A leucine ends the chain of the target, an (S)-ureidoglycine aminohydrolase cupin domain-containing protein, and lies among the hydrophobic side chains of an antibody's light chain. The antibody, an Fv, also reaches a short helix and several acidic residues. All structures here are computed, and each outcome rests on a predicted interface rather than a measured affinity.

Target sequence: MTTNAQSTPSFAVHIPDAELEAEPLDPAQIVSGAPVVTGKVLWESADGKQVRGIWQITPGVVTDTEANELFVVVSGRATIEVEGGAVIEVGPGDAAVLREGDRTTWTVHETLRKAYHISL

Starting Fv: VH: EVQLVESGGGLVQPGGSLRLSCATSGFTFEDYIISWVRQPPGKALEWLGFIKSKANGETTEYSASVKGRFSISRDNSQSILYLQMNTLRAEDSATYYCARRDFDTYQLAYWGQGTSVTVSS VL: DIVMTQSPSSLAVSAGEKVTMSCKSSQSLLSSYYAIKHLAWYQQKPGQSPKLLIYWAFRRVSGVPDRFTGSGSGTDFTLTINGVQAEDLAVYYCKQDYGARTFGGGTKLELK

Backbone model:
């Protein structure tokens, strides 16, 4: 359940069991495969510029231009190529930091579920 | 300097066909998604479709209003985008723009000046 | 298709006034992040091509004056001009690219 941060007491979620809802994925971002994105917003700031949640993507190759993000991978595996920068491999237990403006290509090898904080 | 210049507009009868061109310069054309957008006189902008980069297979997407009648193609060697318009109707009368999708914003940051198409008998 | 409804359809203001215009989407989005990231504002001056002003709902394109601010999330978005100037006379369009891409109907800004 997505809730307004200012009206909700503190809570915890068991991420592996969380029920996620379908989220849109722009066809312009799909390089290959038929990846499906699902997610659940756990908290958002009053101005909508900060979001914390759970996100999942099934195998495929997608591109993105990132916001400032910290995420922790709960399950699955992906390779993230940053244009002009690093190639990042992520799997269960890994934390990763993405910077606003990073132009990335995600190759999702196994359905990846992460917990994240994004600031815009 | 990034430039996009549309041409090929004109007067055409209902049921006819017309091919628009968008000549580009100042960037590596084959790396970008390019869109067509139209604007009927005095009315709102309407996105028509795009074509993906060479690396992403140059696949196309179209709005429901033109799917099946219009097709987008690109000539990467000449840096030209095309819009083939078939089975034209009066409601297709508009100024037609090409616009480059920007990597950093996902938005149409660079636009041509437009070319006018009038469909009437 | 997602319908983007802009209001008002037109307004007339004096130079220096604050202007606020609305853009509402017909479809509720699942997260504010996604809604914000895929919402933009364009300016079209008479006889000119559209110009991108705001992306990610609130980020100004380089060179766009500070008087232009975007805000909102979910289904409700706002463009504000703090201290309208003569060169701001234009039609303003919002656009979303969640699913099929659509522009709003536009808000025409006129100077009294």
């Amino acid at each position: 359940m997505t809730t307004n941060a200012q009206s909700t007491p503190s809570f915890a979620v068991h991420i592996p069991d969380a029920e996620l809802e379908a989220e849109p994925l722009d066809p312009a971002q799909i390089v290959s495969g038929a990846p499906v994105v699902t997610g659940k917003v756990l908290w958002e700031s009053a101005d909508g510029k900060q979001v914390r949640g759970i996100w999942q993507i099934t195998p495929g190759v997608v591109t993105d231009t990132e916001a400032n993000e910290l995420f922790v991978v709960v399950s699955g595996r992906a390779t993230i190529e940053v244009e002009g920068g690093a190639v990042i491999e992520v799997g269960p237990g890994d934390a990763a930091v993405l910077r606003e403006g990073d132009r990335t290509t995600w190759t999702v090898h196994e359905t990846l579920r992460k917990a994240y904080h994004i600031s815009l | 300097e990034v430039q996009l210049v549309e041409s090929g507009g004109g007067l055409v009868q209902p049921g006819g066909s017309l091919r628009l061109s968008c000549a580009t310069s100042g960037f590596t054309f084959e790396d970008y998604i390019i869109s067509w957008v139209r604007q009927p006189p005095g009315k709102a902008l309407e996105w028509l479709g795009f074509i993906k980069s060479k690396a992403n297979g140059e696949t196309t997407e179209y709005s429901a209003s033109v799917k099946g009648r219009f097709s987008i193609s690109r000539d990467n060697s000449q840096s030209i985008l095309y819009l083939q318009m078939n089975t034209l109707r009066a409601e297709d009368s508009a100024t037609y723009y090409c616009a480059r999708r920007d990597f950093d914003t996902y938005q149409l940051a660079y636009w041509g000046q437009g070319t006018s198409v009038t469909v009437s008998s | 298709d997602i319908v983007m409804t802009q209001s008002p359809s037109s307004l007339a203001v004096s130079a220096g006034e604050k202007v606020t215009m609305s853009c509402k989407s017909s479809q509720s989005l699942l997260s504010s992040y996604y809604a914000i990231k895929h919402l933009a504002w364009y300016q079209q001056k008479p006889g000119q091509s559209p110009k991108l002003l705001i992306y990610w709902a609130f980020r100004r394109v380089s060179g766009v004056p500070d008087r232009f601010t975007g805000s909102g999330s979910g289904t409700d978005f706002t463009l504000t001009i703090n201290g309208v100037q003569a060169e701001d006379l234009a039609v303003y369009y919002c656009k979303q690219d969640y699913g099929a891409r659509t522009f709003g109907g536009g808000t025409k800004l006129e100077l009294k």

Binder residues are marked HC for the heavy chain or LC for the light chain, and unmarked residues belong to the target. Numbering runs sequentially along each chain, without an antibody scheme. Every trial builds on the best design so far.

Trial 1 is HC Arg101His + LC Tyr34His. The arginine, in CDR-H3, forms a salt bridge with Asp26, and the tyrosine, in CDR-L1, rests on Pro24. As long as these changes are included, the binder is predicted to fall far short of the starting design. No reliable pose emerges. Histidine is smaller than either residue and mostly uncharged, so it may replace neither contact well.

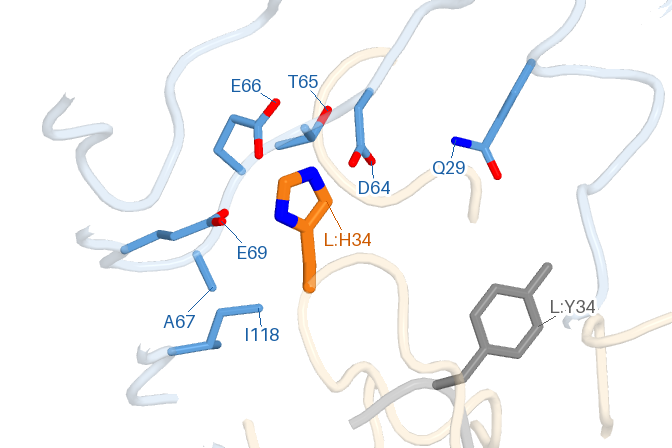
LC Tyr34His, overlaid on the earlier pose near Gln29, Asp64 and Thr65, with the old side chain gray, the new one orange and target residues blue. In every panel, a dashed line is a polar contact in that particular model; a bond that most other predictions lack is treated as absent in the text.

Trial 2 is HC Lys52Met + HC Tyr106Arg. The CDR-H2 lysine hydrogen-bonds to the backbone of Pro27 and Ile30, while the CDR-H3 tyrosine bonds to Asp64 and the Thr65 backbone. The predicted result is a large regression. HC Arg106 pairs with Asp64 and HC Met52 touches Pro27, but the pose shifts and HC Phe50 leaves Ala28. Methionine cannot donate the lysine's hydrogen bonds, which may loosen the hold on the helix.

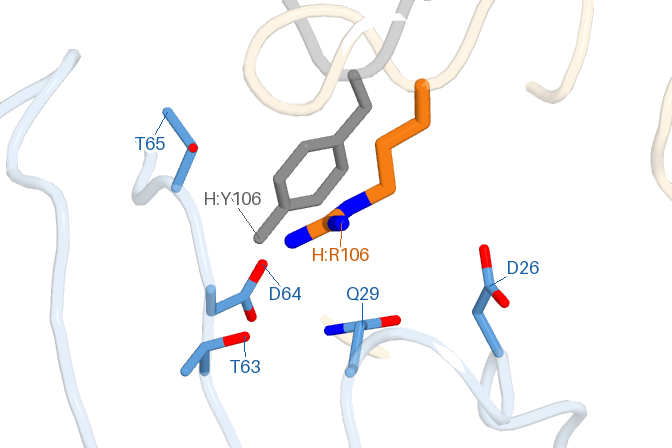
HC Tyr106Arg with Gln29, Asp64 and Thr65.

Trial 3 is HC Ile33Met + LC Ser31Ile. The CDR-H1 isoleucine sits against Ala28, and the CDR-L1 serine only grazes Glu23 and Val41. According to the prediction, the pair makes the binder much worse at holding the target. HC Met33 still meets Ala28 and LC Ile31 reaches Val41, while HC Tyr106 loses its hydrogen bonds. These contacts do not clearly explain so large a drop.

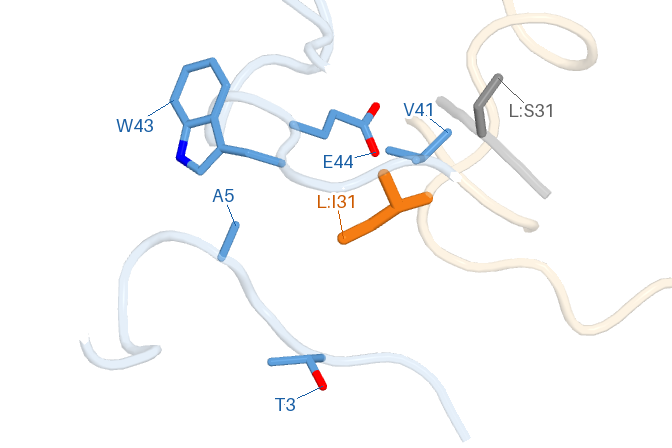
LC Ser31Ile near Val41 and Glu44, with the old binder overlaid on the new pose.

Trial 4, LC Tyr33Phe + LC Tyr98Phe, removes two hydroxyls. The first tyrosine lies against Ile118 and the terminal Leu120, and the second, in CDR-L3, against Pro24. With these changes, the binder is expected to track the starting design closely. Both rings keep their partners, and LC Phe33 adds Val51 and Ala67, suggesting that the rings matter more than the hydroxyls. The starting design is retained.

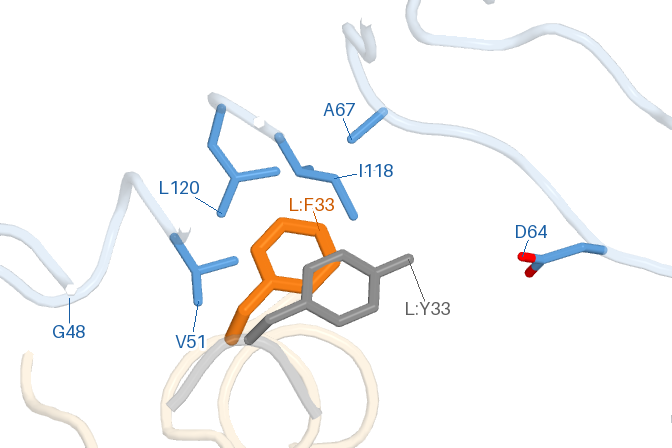
LC Tyr33Phe among Val51, Ala67, Ile118 and Leu120.

Trial 5 is HC Asn56Arg + LC Ser31Pro. The CDR-H2 asparagine touches Val31, and the serine again skims Glu23 and Val41. The prediction is an improvement, and both changes are carried forward. HC Arg56 keeps Val31 and is long enough to hydrogen-bond to Thr63 and the Ala28 backbone. LC Pro31 settles against Glu23 and Val41 and may stiffen its loop. Either could account for the gain.

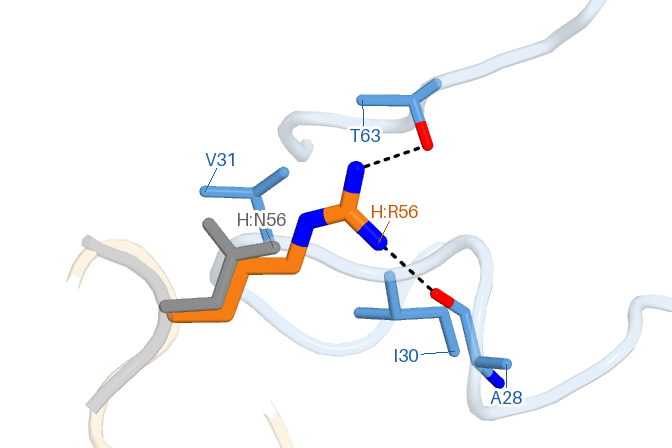
HC Asn56Arg with Ala28, Val31 and Thr63.

Trial 6 is HC Phe103Arg + LC Arg59Lys. The CDR-H3 phenylalanine leans on the target's Arg103 and bonds to Thr65 through its backbone, while the CDR-L2 arginine pairs with Glu100. According to the prediction, the binder now holds the target better, so both changes stay. LC Lys59 preserves the Glu100 salt bridge. HC Arg103 keeps the backbone bond and adds a bridge to Glu83, which plausibly outweighs the like charge of the target's Arg103 nearby.

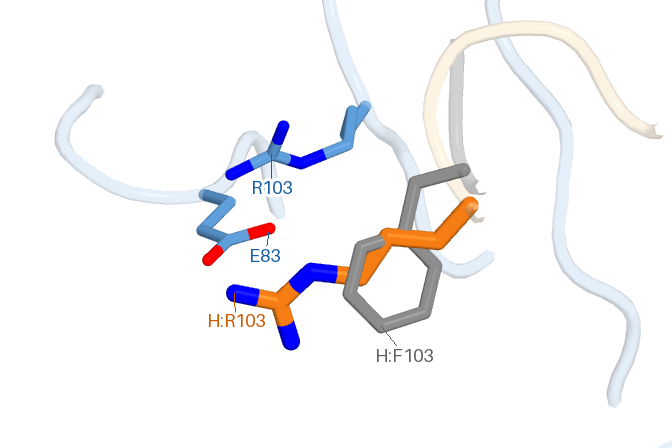
HC Phe103Arg with the target's Glu83 and Arg103.

Trial 7 is HC Arg101Val + LC Pro31Tyr + LC Ile36Tyr. By now the arginine only brushes Ala28. The proline touches Glu23, and the CDR-L1 isoleucine fits against Gly48, Lys49 and Leu120. As long as all three changes are present, the binder is predicted to trail the best design so far by a wide margin. HC Val101 makes no lasting contact, LC Tyr31 hardly reaches the target, and LC Tyr36 turns to Ile118 and Leu120. The pose shifts, perhaps from added bulk in CDR-L1 or lost charge in CDR-H3.

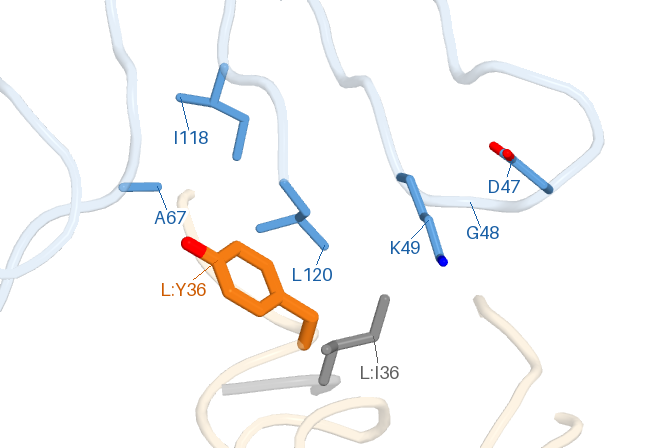
LC Ile36Tyr with Gly48, Lys49, Ile118 and Leu120.

Trial 8 is HC Arg56Thr + LC Tyr33Lys. The arginine links Ala28, Val31 and Thr63, and the tyrosine covers Val51, Tyr116, Ile118 and Leu120. The computed outcome is a regression. HC Thr56 keeps only Val31. LC Lys33 gains a salt bridge to Glu69, but approaches Lys114 and gives up Val51 and Leu120. A charged side chain probably suits this hydrophobic patch less well than a ring.

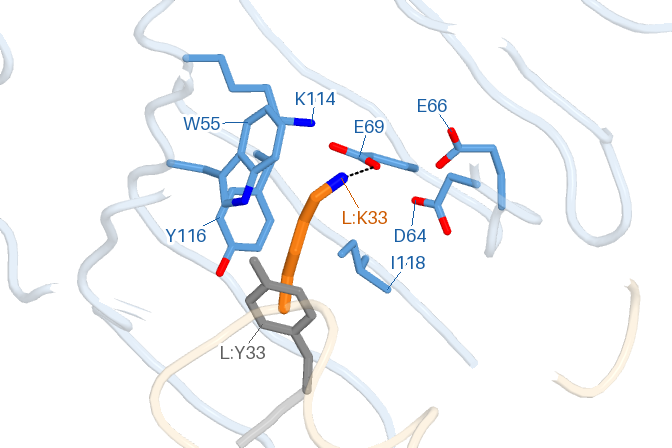
LC Tyr33Lys near Glu69, Lys114 and Ile118, with the old binder overlaid on the new pose.

Trial 9 is HC Tyr106Phe + LC Phe58Gly. The tyrosine bonds to Asp64 and Thr65, and the CDR-L2 phenylalanine lies across Lys49 and Leu120. According to the prediction, the binder becomes far worse at holding the target, and it cannot be placed with confidence. Glycine strips a whole ring from beside Leu120, a plausible cause, although a wholly nonpolar ring facing Asp64 could also contribute.

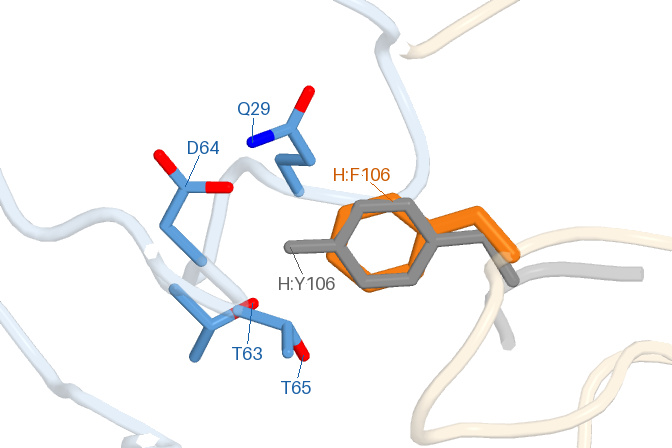
HC Tyr106Phe with Thr63, Asp64 and Thr65.

Trial 10 is LC Tyr33Leu + LC Lys37Tyr + LC Lys59Gln. The tyrosine covers the patch around Ile118. LC Lys37, in CDR-L1, pairs with Asp64, bonds to the Thr65 backbone and touches Leu120, while LC Lys59 pairs with Glu100. With these changes, the binder is expected to underperform the best design so far severely. Its pose is uncertain. Removing two positive charges opposite acidic residues is a likely cost, though the lost ring may matter too.

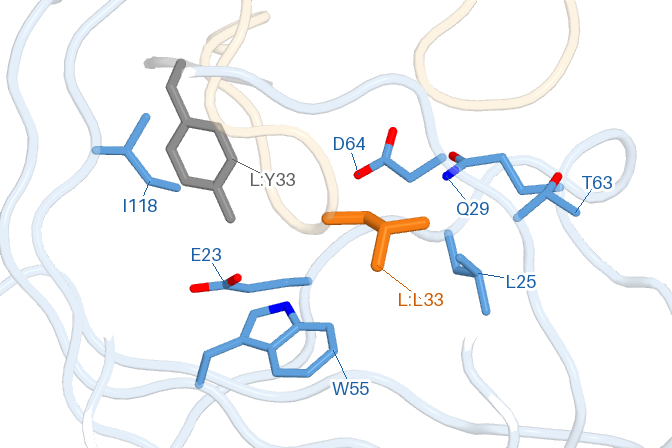
LC Tyr33Leu, overlaid on the earlier pose near Trp55, Asp64 and Ile118.

Trial 11 is HC Phe50Ala + LC Lys59Asp. The CDR-H2 phenylalanine presses on Pro27 and Ala28, and the lysine bridges to Glu100. The prediction is a steep regression, with no dependable pose. Alanine presumably leaves a gap beside the helix, and aspartate would repel Glu100, but the two effects cannot be separated.

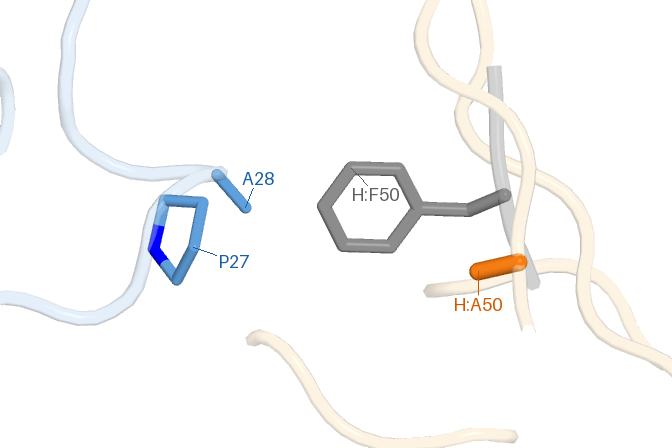
HC Phe50Ala with Pro27 and Ala28.

Trial 12 is HC Arg56His + LC His38Leu. The arginine bonds to Ala28 and Thr63, while the CDR-L1 histidine lies just within reach of Asp26 and Gln29. According to the prediction, the pair greatly weakens the binder's hold. HC His56 retains only Val31, LC Leu38 finds no steady partner, and the bridges or bonds to Glu83 and Glu44 disappear. Such scattered losses may mean that LC His38 helps position the loops.

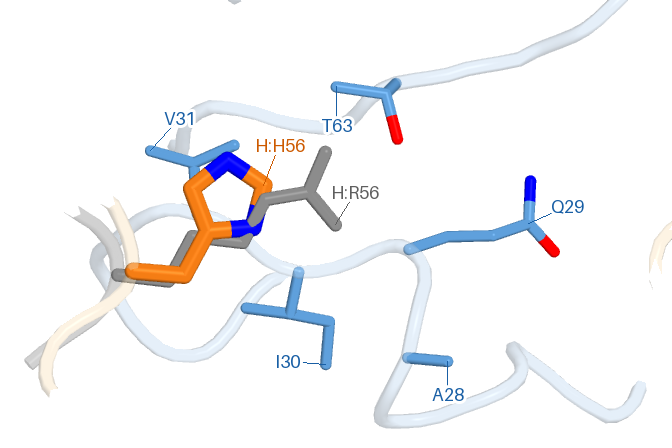
HC Arg56His with Ala28, Val31 and Thr63.

Trial 13 is HC Arg56Ser + LC Pro31Ile. The arginine spans Ala28, Val31 and Thr63, and the proline rests on Glu23. With both changes included, the binder is predicted to roughly match the best design so far, which is retained. HC Ser56 scarcely reaches Ile30 and Val31, while LC Ile31 contacts Glu23 and Val41. Either the arginine's bonds are dispensable or the isoleucine compensates. This also casts suspicion on HC Ile33Met in trial 3.

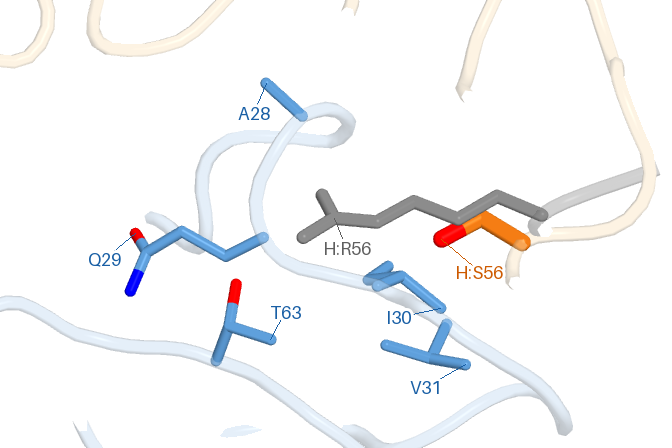
HC Arg56Ser with Ile30, Val31 and Thr63.

Trial 14 is LC Phe58Leu + LC Tyr98Leu. The phenylalanine contacts Lys49 and Leu120, and the tyrosine contacts Pro24. The modelled outcome is a large regression. LC Leu58 keeps Lys49 but loses Leu120. LC Leu98 still touches Pro24, yet LC Tyr34 leaves it. Since phenylalanine is tolerated at LC position 98, broad, flat rings seem to offer something that hydrophobicity alone does not.

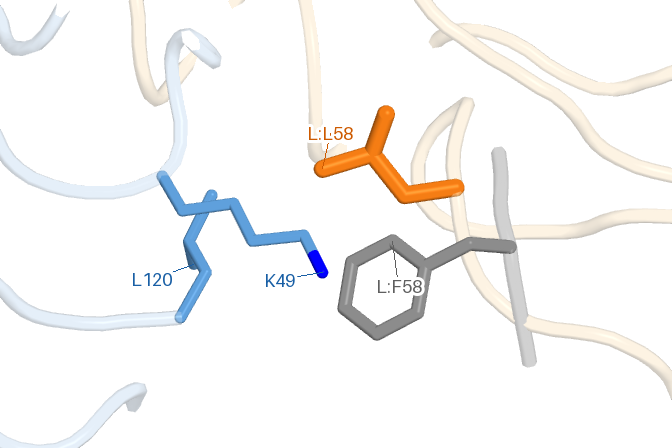
LC Phe58Leu with Lys49 and Leu120.

Trial 15 is LC Tyr34Leu + LC Lys37Arg. The tyrosine lies on Pro24 and hydrogen-bonds to Gln29 and the Asp26 backbone, while the lysine engages Asp64, Thr65 and Leu120. According to the prediction, the binder holds the target less well. LC Arg37 reproduces the lysine's contacts, but LC Leu34 touches only Glu23. The lost ring and hydroxyl are the likelier cause, although the CDR-H3 bonds to Thr65 also rearrange.

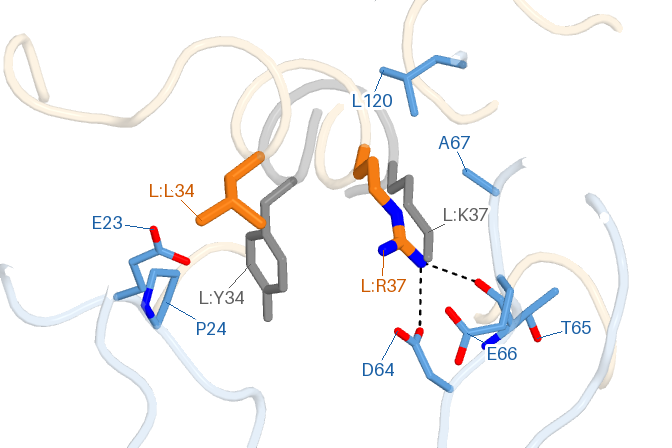
LC Tyr34Leu + LC Lys37Arg with Glu23, Pro24, Asp64 and Thr65.

Trial 16 is HC Asp104Glu + HC Tyr106Ser + LC Ser32His. The CDR-H3 aspartate pairs with the target's Arg103, the tyrosine bonds to Asp64 and Thr65, and the CDR-L1 serine bonds to Glu44 and touches Gly48. With these changes, the binder is predicted to outbind the best design so far, and all three are kept. HC Glu104 and LC His32 preserve their polar links and now also lie against those partners. HC Ser106 only grazes Thr65. Closer packing may explain the gain, and the tyrosine's bonds appear unnecessary in this setting.

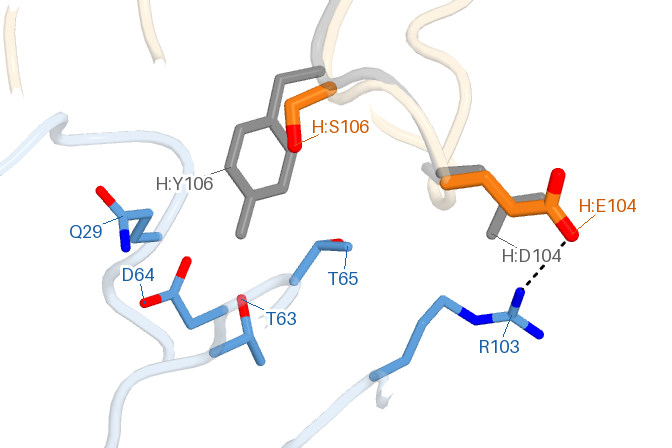
HC Asp104Glu + HC Tyr106Ser with the target's Asp64, Thr65 and Arg103.

The best design overall is that of trial 16, which has a confidently modelled interface and is predicted to be far better than the start. It carries HC Asn56Arg + HC Phe103Arg + HC Asp104Glu + HC Tyr106Ser + LC Ser31Pro + LC Ser32His + LC Arg59Lys.

Final Fv: VH: EVQLVESGGGLVQPGGSLRLSCATSGFTFEDYIISWVRQPPGKALEWLGFIKSKARGETTEYSASVKGRFSISRDNSQSILYLQMNTLRAEDSATYYCARRDRETSQLAYWGQGTSVTVSS VL: DIVMTQSPSSLAVSAGEKVTMSCKSSQSLLPHYYAIKHLAWYQQKPGQSPKLLIYWAFKRVSGVPDRFTGSGSGTDFTLTINGVQAEDLAVYYCKQDYGARTFGGGTKLELK

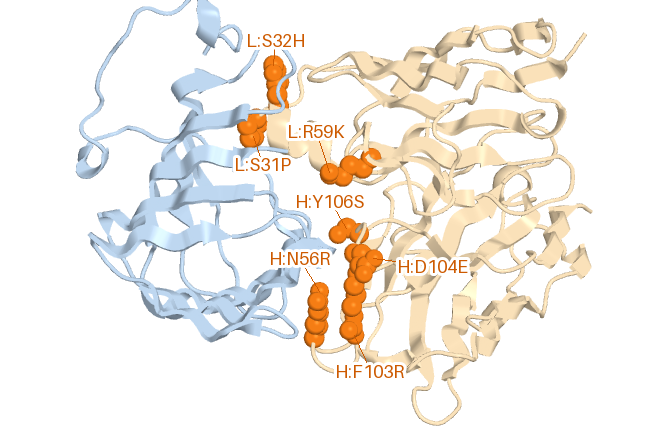
The whole final complex, with the target pale blue, the binder pale orange and the side chains that differ from the start as orange spheres.

Because every trial combines changes, the lessons for single positions remain inferences. The predictions favor aromatic rings on the target's nonpolar surfaces: LC Tyr33 or Phe33 at Val51 and Ile118, LC Phe58 at Leu120, LC Tyr34 and Tyr98 or Phe98 at Pro24, and HC Phe50 at Pro27 and Ala28. HC Ile33 and the hydrogen-bond donor HC Lys52 complete the grip on the helix.

Around these surfaces, the predictions favor complementary charge: LC Lys37 for Asp64, lysine or arginine at LC position 59 for Glu100, LC Arg101 for Asp26, HC Arg103 for Glu83, and HC Glu104 for the target's Arg103. LC His32 suits Glu44, while HC positions 56 and 106 can accept serine. They argue against replacing the rings at those nonpolar surfaces, enlarging LC Ile36, exchanging HC Arg101 or LC His38, and removing or reversing the positive charges that face Asp64 and Glu100.